# Substitutions in a nanobody against a Pseudomonas cation transporter

The target is a cation transporter from Pseudomonas, possibly a single domain of it.

Target sequence: MRLHELPLAVQAGQVKSLELISLEGGTYILTAVTAGNPLSVKDDNGVVLRLRSVEHARDLLQGVPELPFQLVHAEAHDQMCGMPPAASEPLRVPIAMRSAW

Starting nanobody, numbered sequentially along the chain: QVQLVQSGGGLVQAGGSLRLSCAASVRNLSIIFMGWYRQAPGKQRELVADIFSDGTTYYADSGKGRFTISRDNAKNTVYLQMNRLKPEDTAVYYCHALLYGGRTLDAWGQGTQVTVSS

In silico complex, binder last:
Amino acid sequence: MRLHELPLAVQAGQVKSLELISLEGGTYILTAVTAGNPLSVKDDNGVVLRLRSVEHARDLLQGVPELPFQLVHAEAHDQMCGMPPAASEPLRVPIAMRSAW
Amino acid sequence: QVQLVQSGGGLVQAGGSLRLSCAASVRNLSIIFMGWYRQAPGKQRELVADIFSDGTTYYADSGKGRFTISRDNAKNTVYLQMNRLKPEDTAVYYCHALLYGGRTLDAWGQGTQVTVSS
Repeated sequence: MRLHELPLAVQAGQVKSLELISLEGGTYILTAVTAGNPLSVKDDNGVVLRLRSVEHARDLLQGVPELPFQLVHAEAHDQMCGMPPAASEPLRVPIAMRSAW
Repeated sequence: QVQLVQSGGGLVQAGGSLRLSCAASVRNLSIIFMGWYRQAPGKQRELVADIFSDGTTYYADSGKGRFTISRDNAKNTVYLQMNRLKPEDTAVYYCHALLYGGRTLDAWGQGTQVTVSS
């Protein structure tokens, strides 16, 4: 889903929430949670947006109606017990779409 | 649930090629993206490349033009073709996946050593 399409998709009720996925190395990607599979938010060229910060995401989302917004940490974590890798539920933190003020 | 099984890797001379594989064993989960990170001794883990479910790819500058990520959707497997390898490509390479099954999940592969000798 391209960023410019997001305001109308939210207004139409097609997007239930947004997730800002924090990746290893300090990069963020944005996904729109729908009734189906989540959709990556892209620039006008169809390239997945790679954001520098939560504030960068908030700046890009200023024209989008408010809805549930979460920071999701998909970063490497310790394998302290030495067990084989398995899918895990990343830490989630609800965050505001707007800066305070 | 999900398991990421990596294969490939090993020792290769500079200028050589290697292909890494990562097979995702999933049930009732959708893959949002899969990708590769690497970690050299004493360095932070860094992104190498990733591929989204729609085929969109991204390459970090360190491997751009030498590395190619590809996907076999029928097998839920991604490949990293690494050409013109350099000693600085020596690292442990990790497969990473972001998945969805009503909630967002992530998984990491076990890591595979790549060693490039001069």

All structures and binding effects here are computed predictions, and none is measured.

## D50L/Y58N

When D50L/Y58N is introduced into the starting nanobody, predicted binding is greatly weakened. Both binder positions lie in CDR2 and meet target Arg50: Asp50 forms a salt bridge, and Tyr58 rests against it. Leucine removes the charge and asparagine the ring, plausibly leaving the arginine poorly supported. The variant cannot be placed reliably on the target, and the starting design remains the parent sequence.

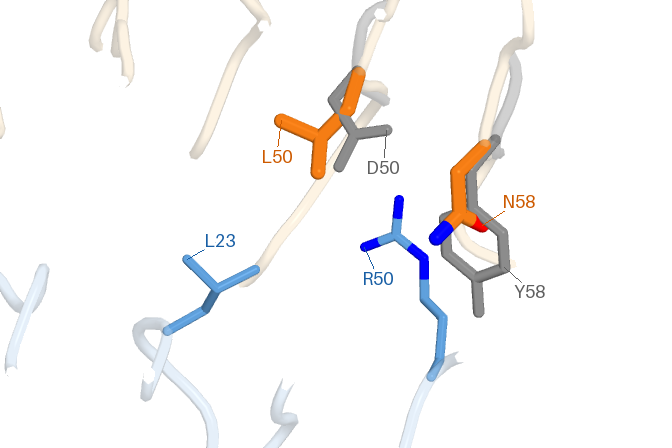
D50L/Y58N overlaid on the parent pose near target Leu23 and Arg50, with old side chains gray, new ones orange and target residues blue. Each close-up shows one of several predicted models, with close polar atoms joined by dashes; a bond that most other predictions lack is treated as absent in the text.

## D54V/Y58S

The D54V/Y58S variant is dropped, as it is predicted to bind far worse. In CDR2, valine cannot replace the salt bridge from Asp54 to target Lys42, and serine offers target Arg50 much less surface than tyrosine. Either loss could matter, but there is no dependable model of the new contacts.

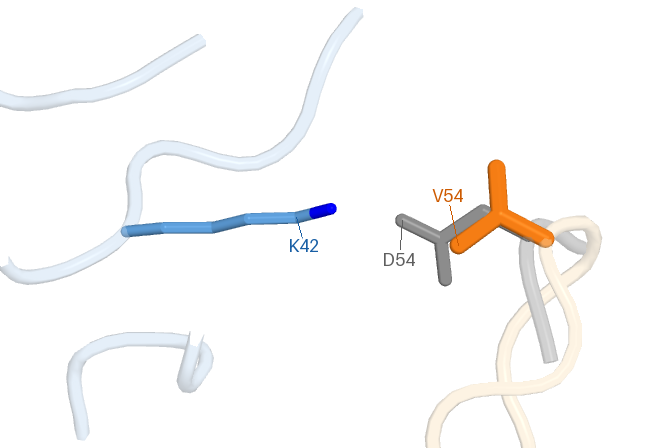
D54V overlaid on the parent pose beside target Lys42.

## Y58D/R103Y

Once Y58D/R103Y is made, the modelled interaction is severely undermined, so the parent sequence stays. Binder Arg103, in CDR3, pairs with target Glu89 while lying near the like-charged target Arg92. Tyrosine would remove both the attraction and the repulsion. Binder Asp58 could in principle attract target Arg50, but sacrifices ring packing. The pose is too uncertain to separate these effects.

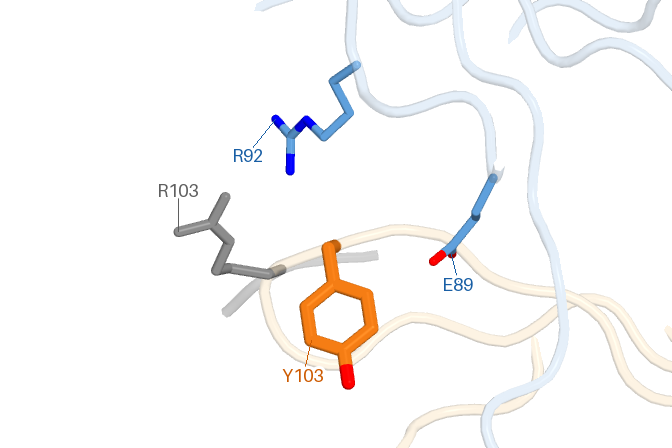
R103Y with target Glu89 and Arg92.

## Y100T/R103D

Much weaker binding is computed for Y100T/R103D, which is discarded. The CDR3 ring of Tyr100 lies against target Pro38, a surface threonine would cover less well. Binder Asp103 might suit target Arg92 but would repel Glu89. These remain inferences, since no convincing bound arrangement emerges.

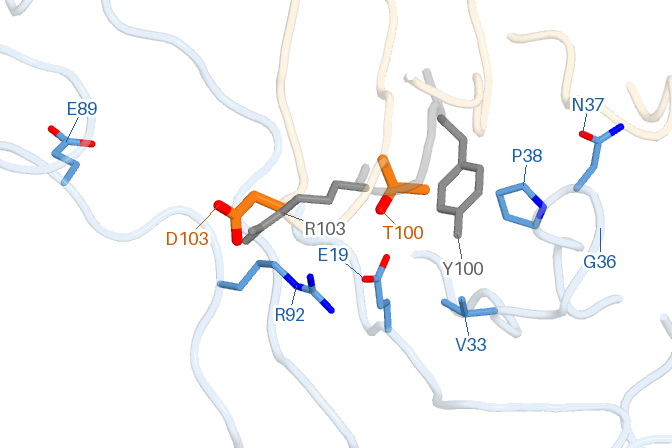
Y100T/R103D with target residues including Pro38, Glu89 and Arg92.

## F33Y/A107S

For the F33Y/A107S variant, predicted binding strength grows, and it becomes the parent sequence. In CDR1, Tyr33 keeps phenylalanine's contact with target Leu23 but loses Ile29. In CDR3, Ser107 touches target Ala87, as alanine does.

Elsewhere, binder His96 gains packing and a hydrogen bond to the backbone at target Ala74, while binder Asp106 loses one hydrogen bond to target Ser88. Neither added hydroxyl has an evident target partner, so the benefit may be indirect.

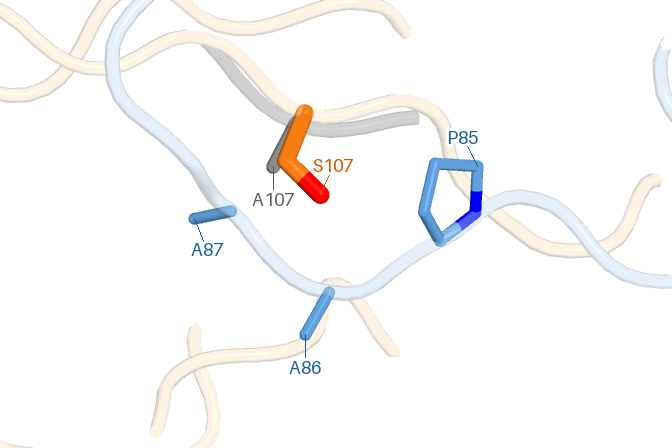
A107S beside target Pro85, Ala86 and Ala87.

## D50Y/R103H

The verdict on D50Y/R103H is a strongly impaired binder by prediction, and it is set aside. The substitutions remove the charges behind two salt bridges, to target Arg50 and Glu89, since tyrosine is neutral and histidine mostly so. That may explain why the variant finds no trustworthy pose.

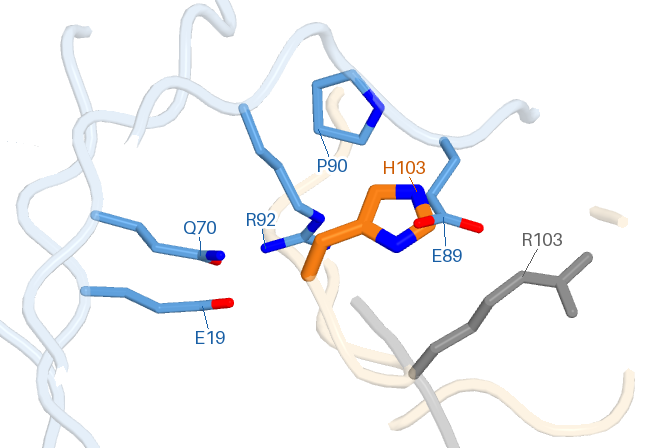
R103H overlaid on the parent pose near target Glu89, Pro90 and Arg92.

## D54E/T56P

When D54E/T56P enters the parent sequence, predicted binding improves, and both CDR2 substitutions are carried forward. Glu54 retains the salt bridge to target Lys42, adds packing against it, and hydrogen-bonds to both the backbone and side chain of target Ser40. Its extra methylene probably supplies the reach.

Pro56 keeps threonine's contact with target Val48, adds Lys42, and may stiffen the loop. Binder Phe52 also settles against target Ser40, although CDR3 loses its backbone hydrogen bond with target Ser88 and its contact with Ala87. Neither substitution can take sole credit.

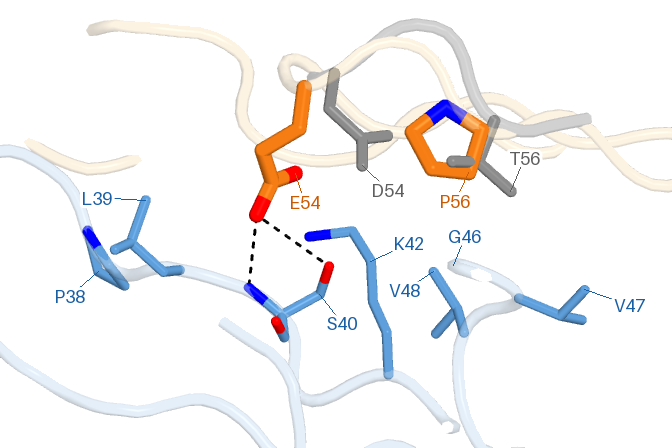
D54E/T56P with target residues including Ser40, Lys42 and Val48.

## D50S/D106Q

The D50S/D106Q variant is one to drop, with far poorer predicted binding. Serine cannot form the salt bridge to target Arg50, and glutamine lengthens and neutralizes the CDR3 side chain beside target Ala74. The new contacts cannot be modelled reliably, but this is another setback accompanying loss of binder Asp50.

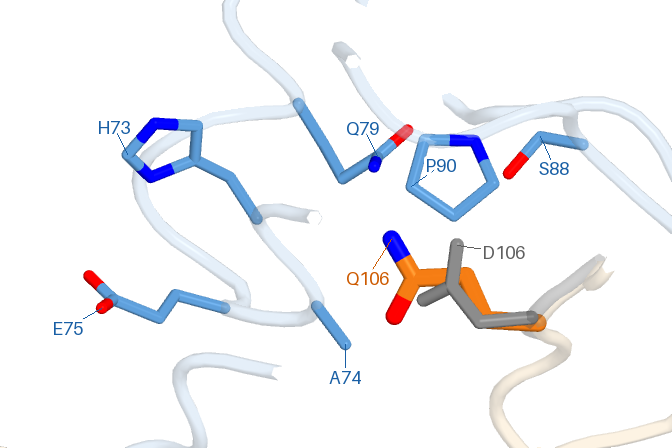
D106Q near target Ala74, Ser88 and Pro90.

## Y33F/Y100F

Once Y33F/Y100F is made, the predicted interaction is undermined, so both tyrosines stay. Binder Phe33 keeps target Leu23 and regains Ile29, while binder Phe100 keeps target Pro38 and trades Asn37 for Val33. Binder Glu54 loses its hydrogen bond to the target Ser40 backbone. Since both rings still pack, at least one hydroxyl seems useful, perhaps for positioning the nanobody.

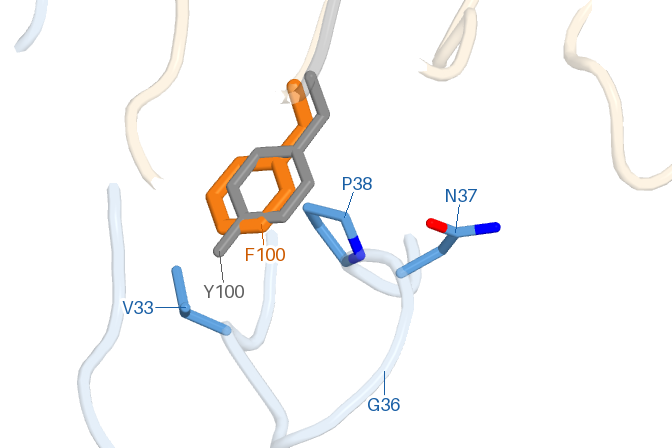
Y100F with target Val33, Gly36, Asn37 and Pro38.

## R103W/D106N

Essentially unaltered binding is computed for R103W/D106N, and the parent sequence is retained. Binder Trp103 gives up the salt bridge to target Glu89, but replaces repulsion from Arg92 with packing. Binder Asn106 keeps target Ala74 and adds Pro90, and framework Trp108 gains a hydrogen bond to the Ala74 backbone. Gains and losses appear to cancel, so the Glu89 salt bridge is dispensable in this setting.

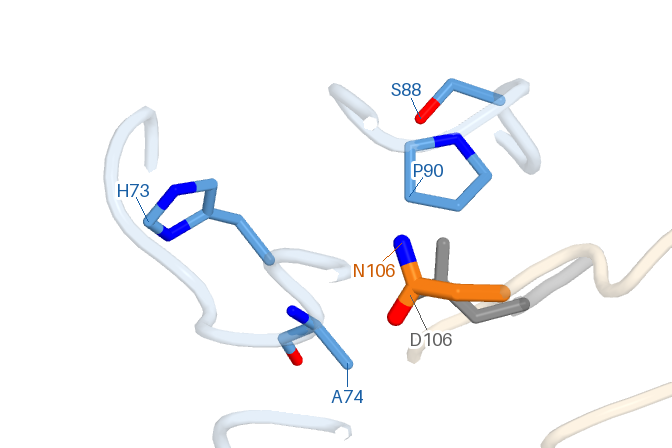
D106N with target His73, Ala74, Ser88 and Pro90.

## Y58R/T104I

For the Y58R/T104I variant, expected binding strength shrinks sharply, and it is rejected. Binder Arg58 still lies against target Arg50, but now brings two positive charges together. In CDR3, Ile104 keeps the backbone hydrogen bond to target Arg92 and exchanges threonine's hydrogen bond to Glu19 for packing against Ile21 and Pro38. Binder Pro56 also loses target Val48. Repulsion, the missing hydrogen bond or both probably outweigh the added nonpolar contact.

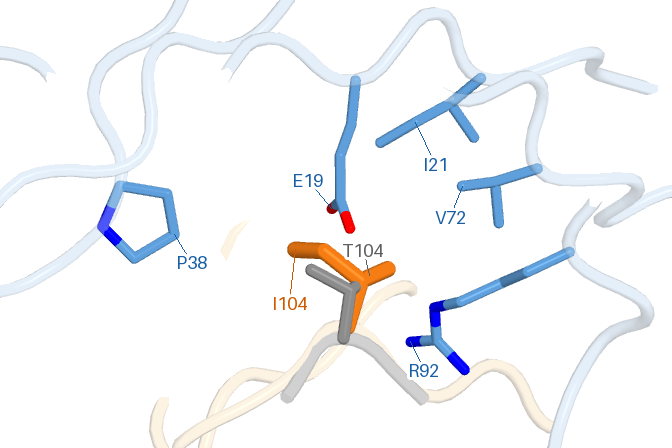
T104I near target Glu19, Ile21, Pro38 and Arg92.

## D50E/S107A

The predicted verdict on D50E/S107A is a badly impaired binder, which is not kept. Binder Glu50 preserves the salt bridge to target Arg50, and Ala107 restores contact with target Ala87, which also gains a backbone hydrogen bond with binder Val2.

However, target Lys42 loses both its salt bridge to binder Glu54 and its packing with Pro56, and framework Arg45 leaves target Glu24. Alanine at 107 is tolerated in the starting design, so the longer acid may be displacing CDR2, though this pair cannot establish that.

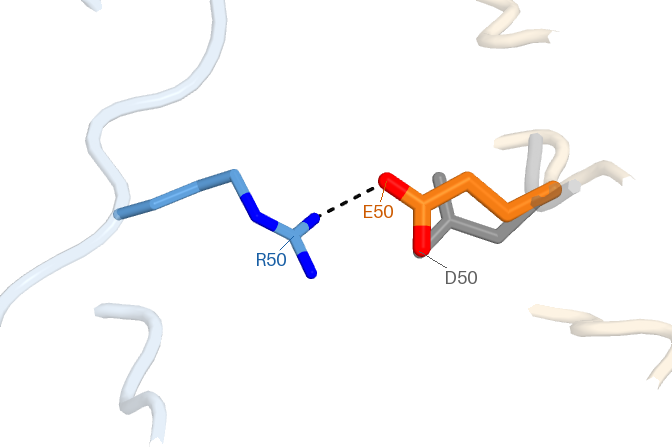
D50E beside target Arg50.

## D106W/S107N

When D106W/S107N is introduced, predicted binding weakens greatly, and the parent sequence stands. Binder Trp106 reaches beyond target Ala74 to Ile21, Leu23 and Pro90, while Asn107, like serine, has no lasting partner. Meanwhile, binder His96 loses its hold on target Ala74, and binder Trp108 loses target Ala76. The bulky indole appears to gain contacts at its neighbors' expense.

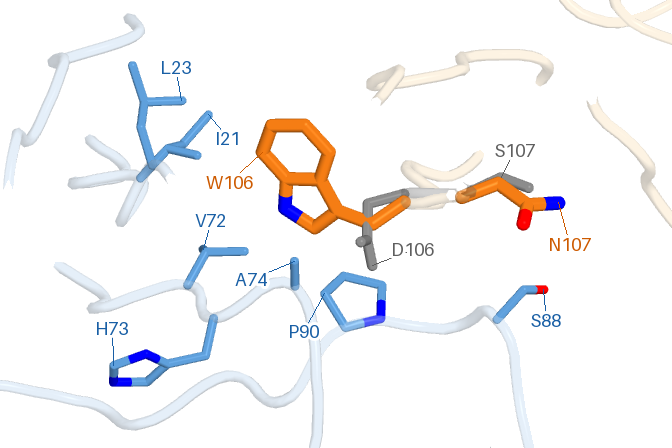
D106W/S107N near target Ile21, Leu23, Ala74 and Pro90.

## Y100L/S107G

The Y100L/S107G variant is predicted to bind much worse and is dropped. Leucine removes the flat ring lying against target Asn37 and Pro38. Binder Ser107 has no steady target contact to lose, but glycine may loosen CDR3. With the placement uncertain, both explanations are tentative.

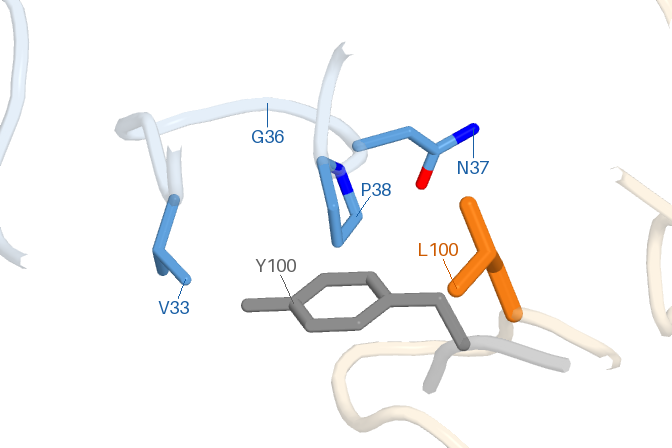
Y100L with target Val33, Gly36, Asn37 and Pro38.

## Y33L/P56Q

Once Y33L/P56Q is made, the computed interaction weakens, and neither substitution is adopted. Binder Leu33 only grazes target Leu23. Binder Gln56 hydrogen-bonds to the backbone of target Gly46 and Val48 and contacts Val47 and Val48, but leaves Lys42. Target Ser40 loses its contacts with binder Phe52 and Glu54. The new bonds, and renewed contacts at target Ala87 and Ser88, apparently fail to compensate.

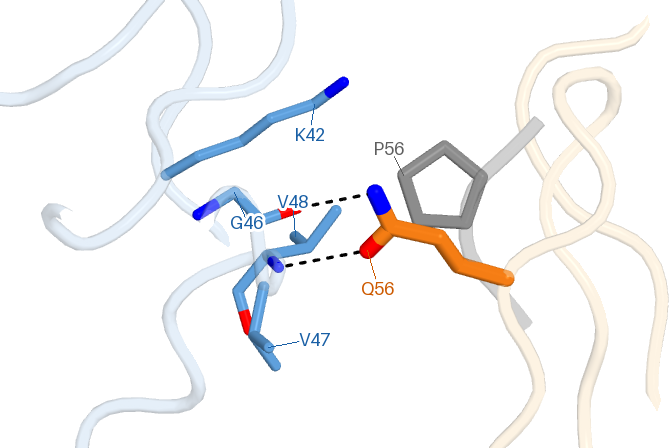
P56Q with target Lys42, Gly46, Val47 and Val48.

## E54H/Y100F

Far weaker binding is computed for E54H/Y100F, which is also discarded. Histidine lacks the negative charge that binder Glu54 offers target Lys42 and may not reproduce its bonds to Ser40. Phenylalanine removes the hydroxyl from the ring beside target Asn37. No reliable pose results, but the milder loss with Y33F/Y100F suggests that E54H contributes substantially.

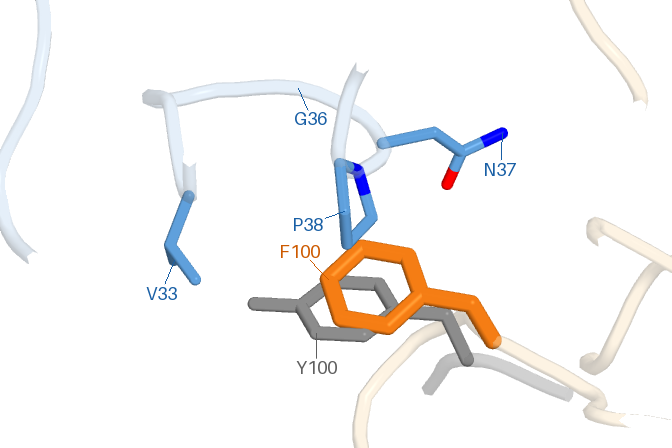
Y100F overlaid on the parent pose near target Val33, Asn37 and Pro38.

## The final design and what the target wants

The best design carries F33Y/D54E/T56P/A107S. It is predicted to bind far better than the starting nanobody, with moderate confidence in its modelled interface.

Final sequence: QVQLVQSGGGLVQAGGSLRLSCAASVRNLSIIYMGWYRQAPGKQRELVADIFSEGPTYYADSGKGRFTISRDNAKNTVYLQMNRLKPEDTAVYYCHALLYGGRTLDSWGQGTQVTVSS

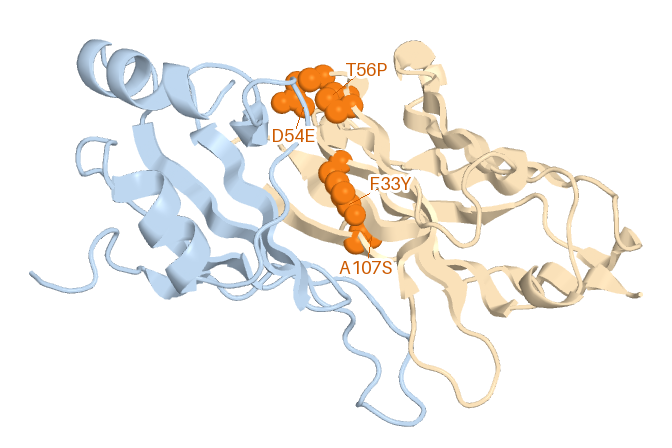
The final complex, with the target pale blue, the binder pale orange and the F33Y/D54E/T56P/A107S side chains as orange spheres.

Because substitutions come in pairs, preferences at single positions are inferred. The predictions favor CDR2 acids of suitable length: a short Asp50 for target Arg50, and a longer Glu54 for target Lys42 and Ser40. Around them, binder Phe52, Pro56 and Tyr58 supply packing. Tyrosines are also favored at binder position 33, against target Leu23, and at 100, against target Asn37 and Pro38.

In CDR3, the models favor a hydrogen-bonding Thr104 facing target Glu19, and a modest side chain at 106 that leaves binder His96 against target Ala74. Position 103 accepts arginine or, alongside Asn106, tryptophan. The predictions argue against neutralizing the CDR2 acids, placing positive charge beside target Arg50, removing the interface tyrosine rings, or adding bulk that displaces existing contacts.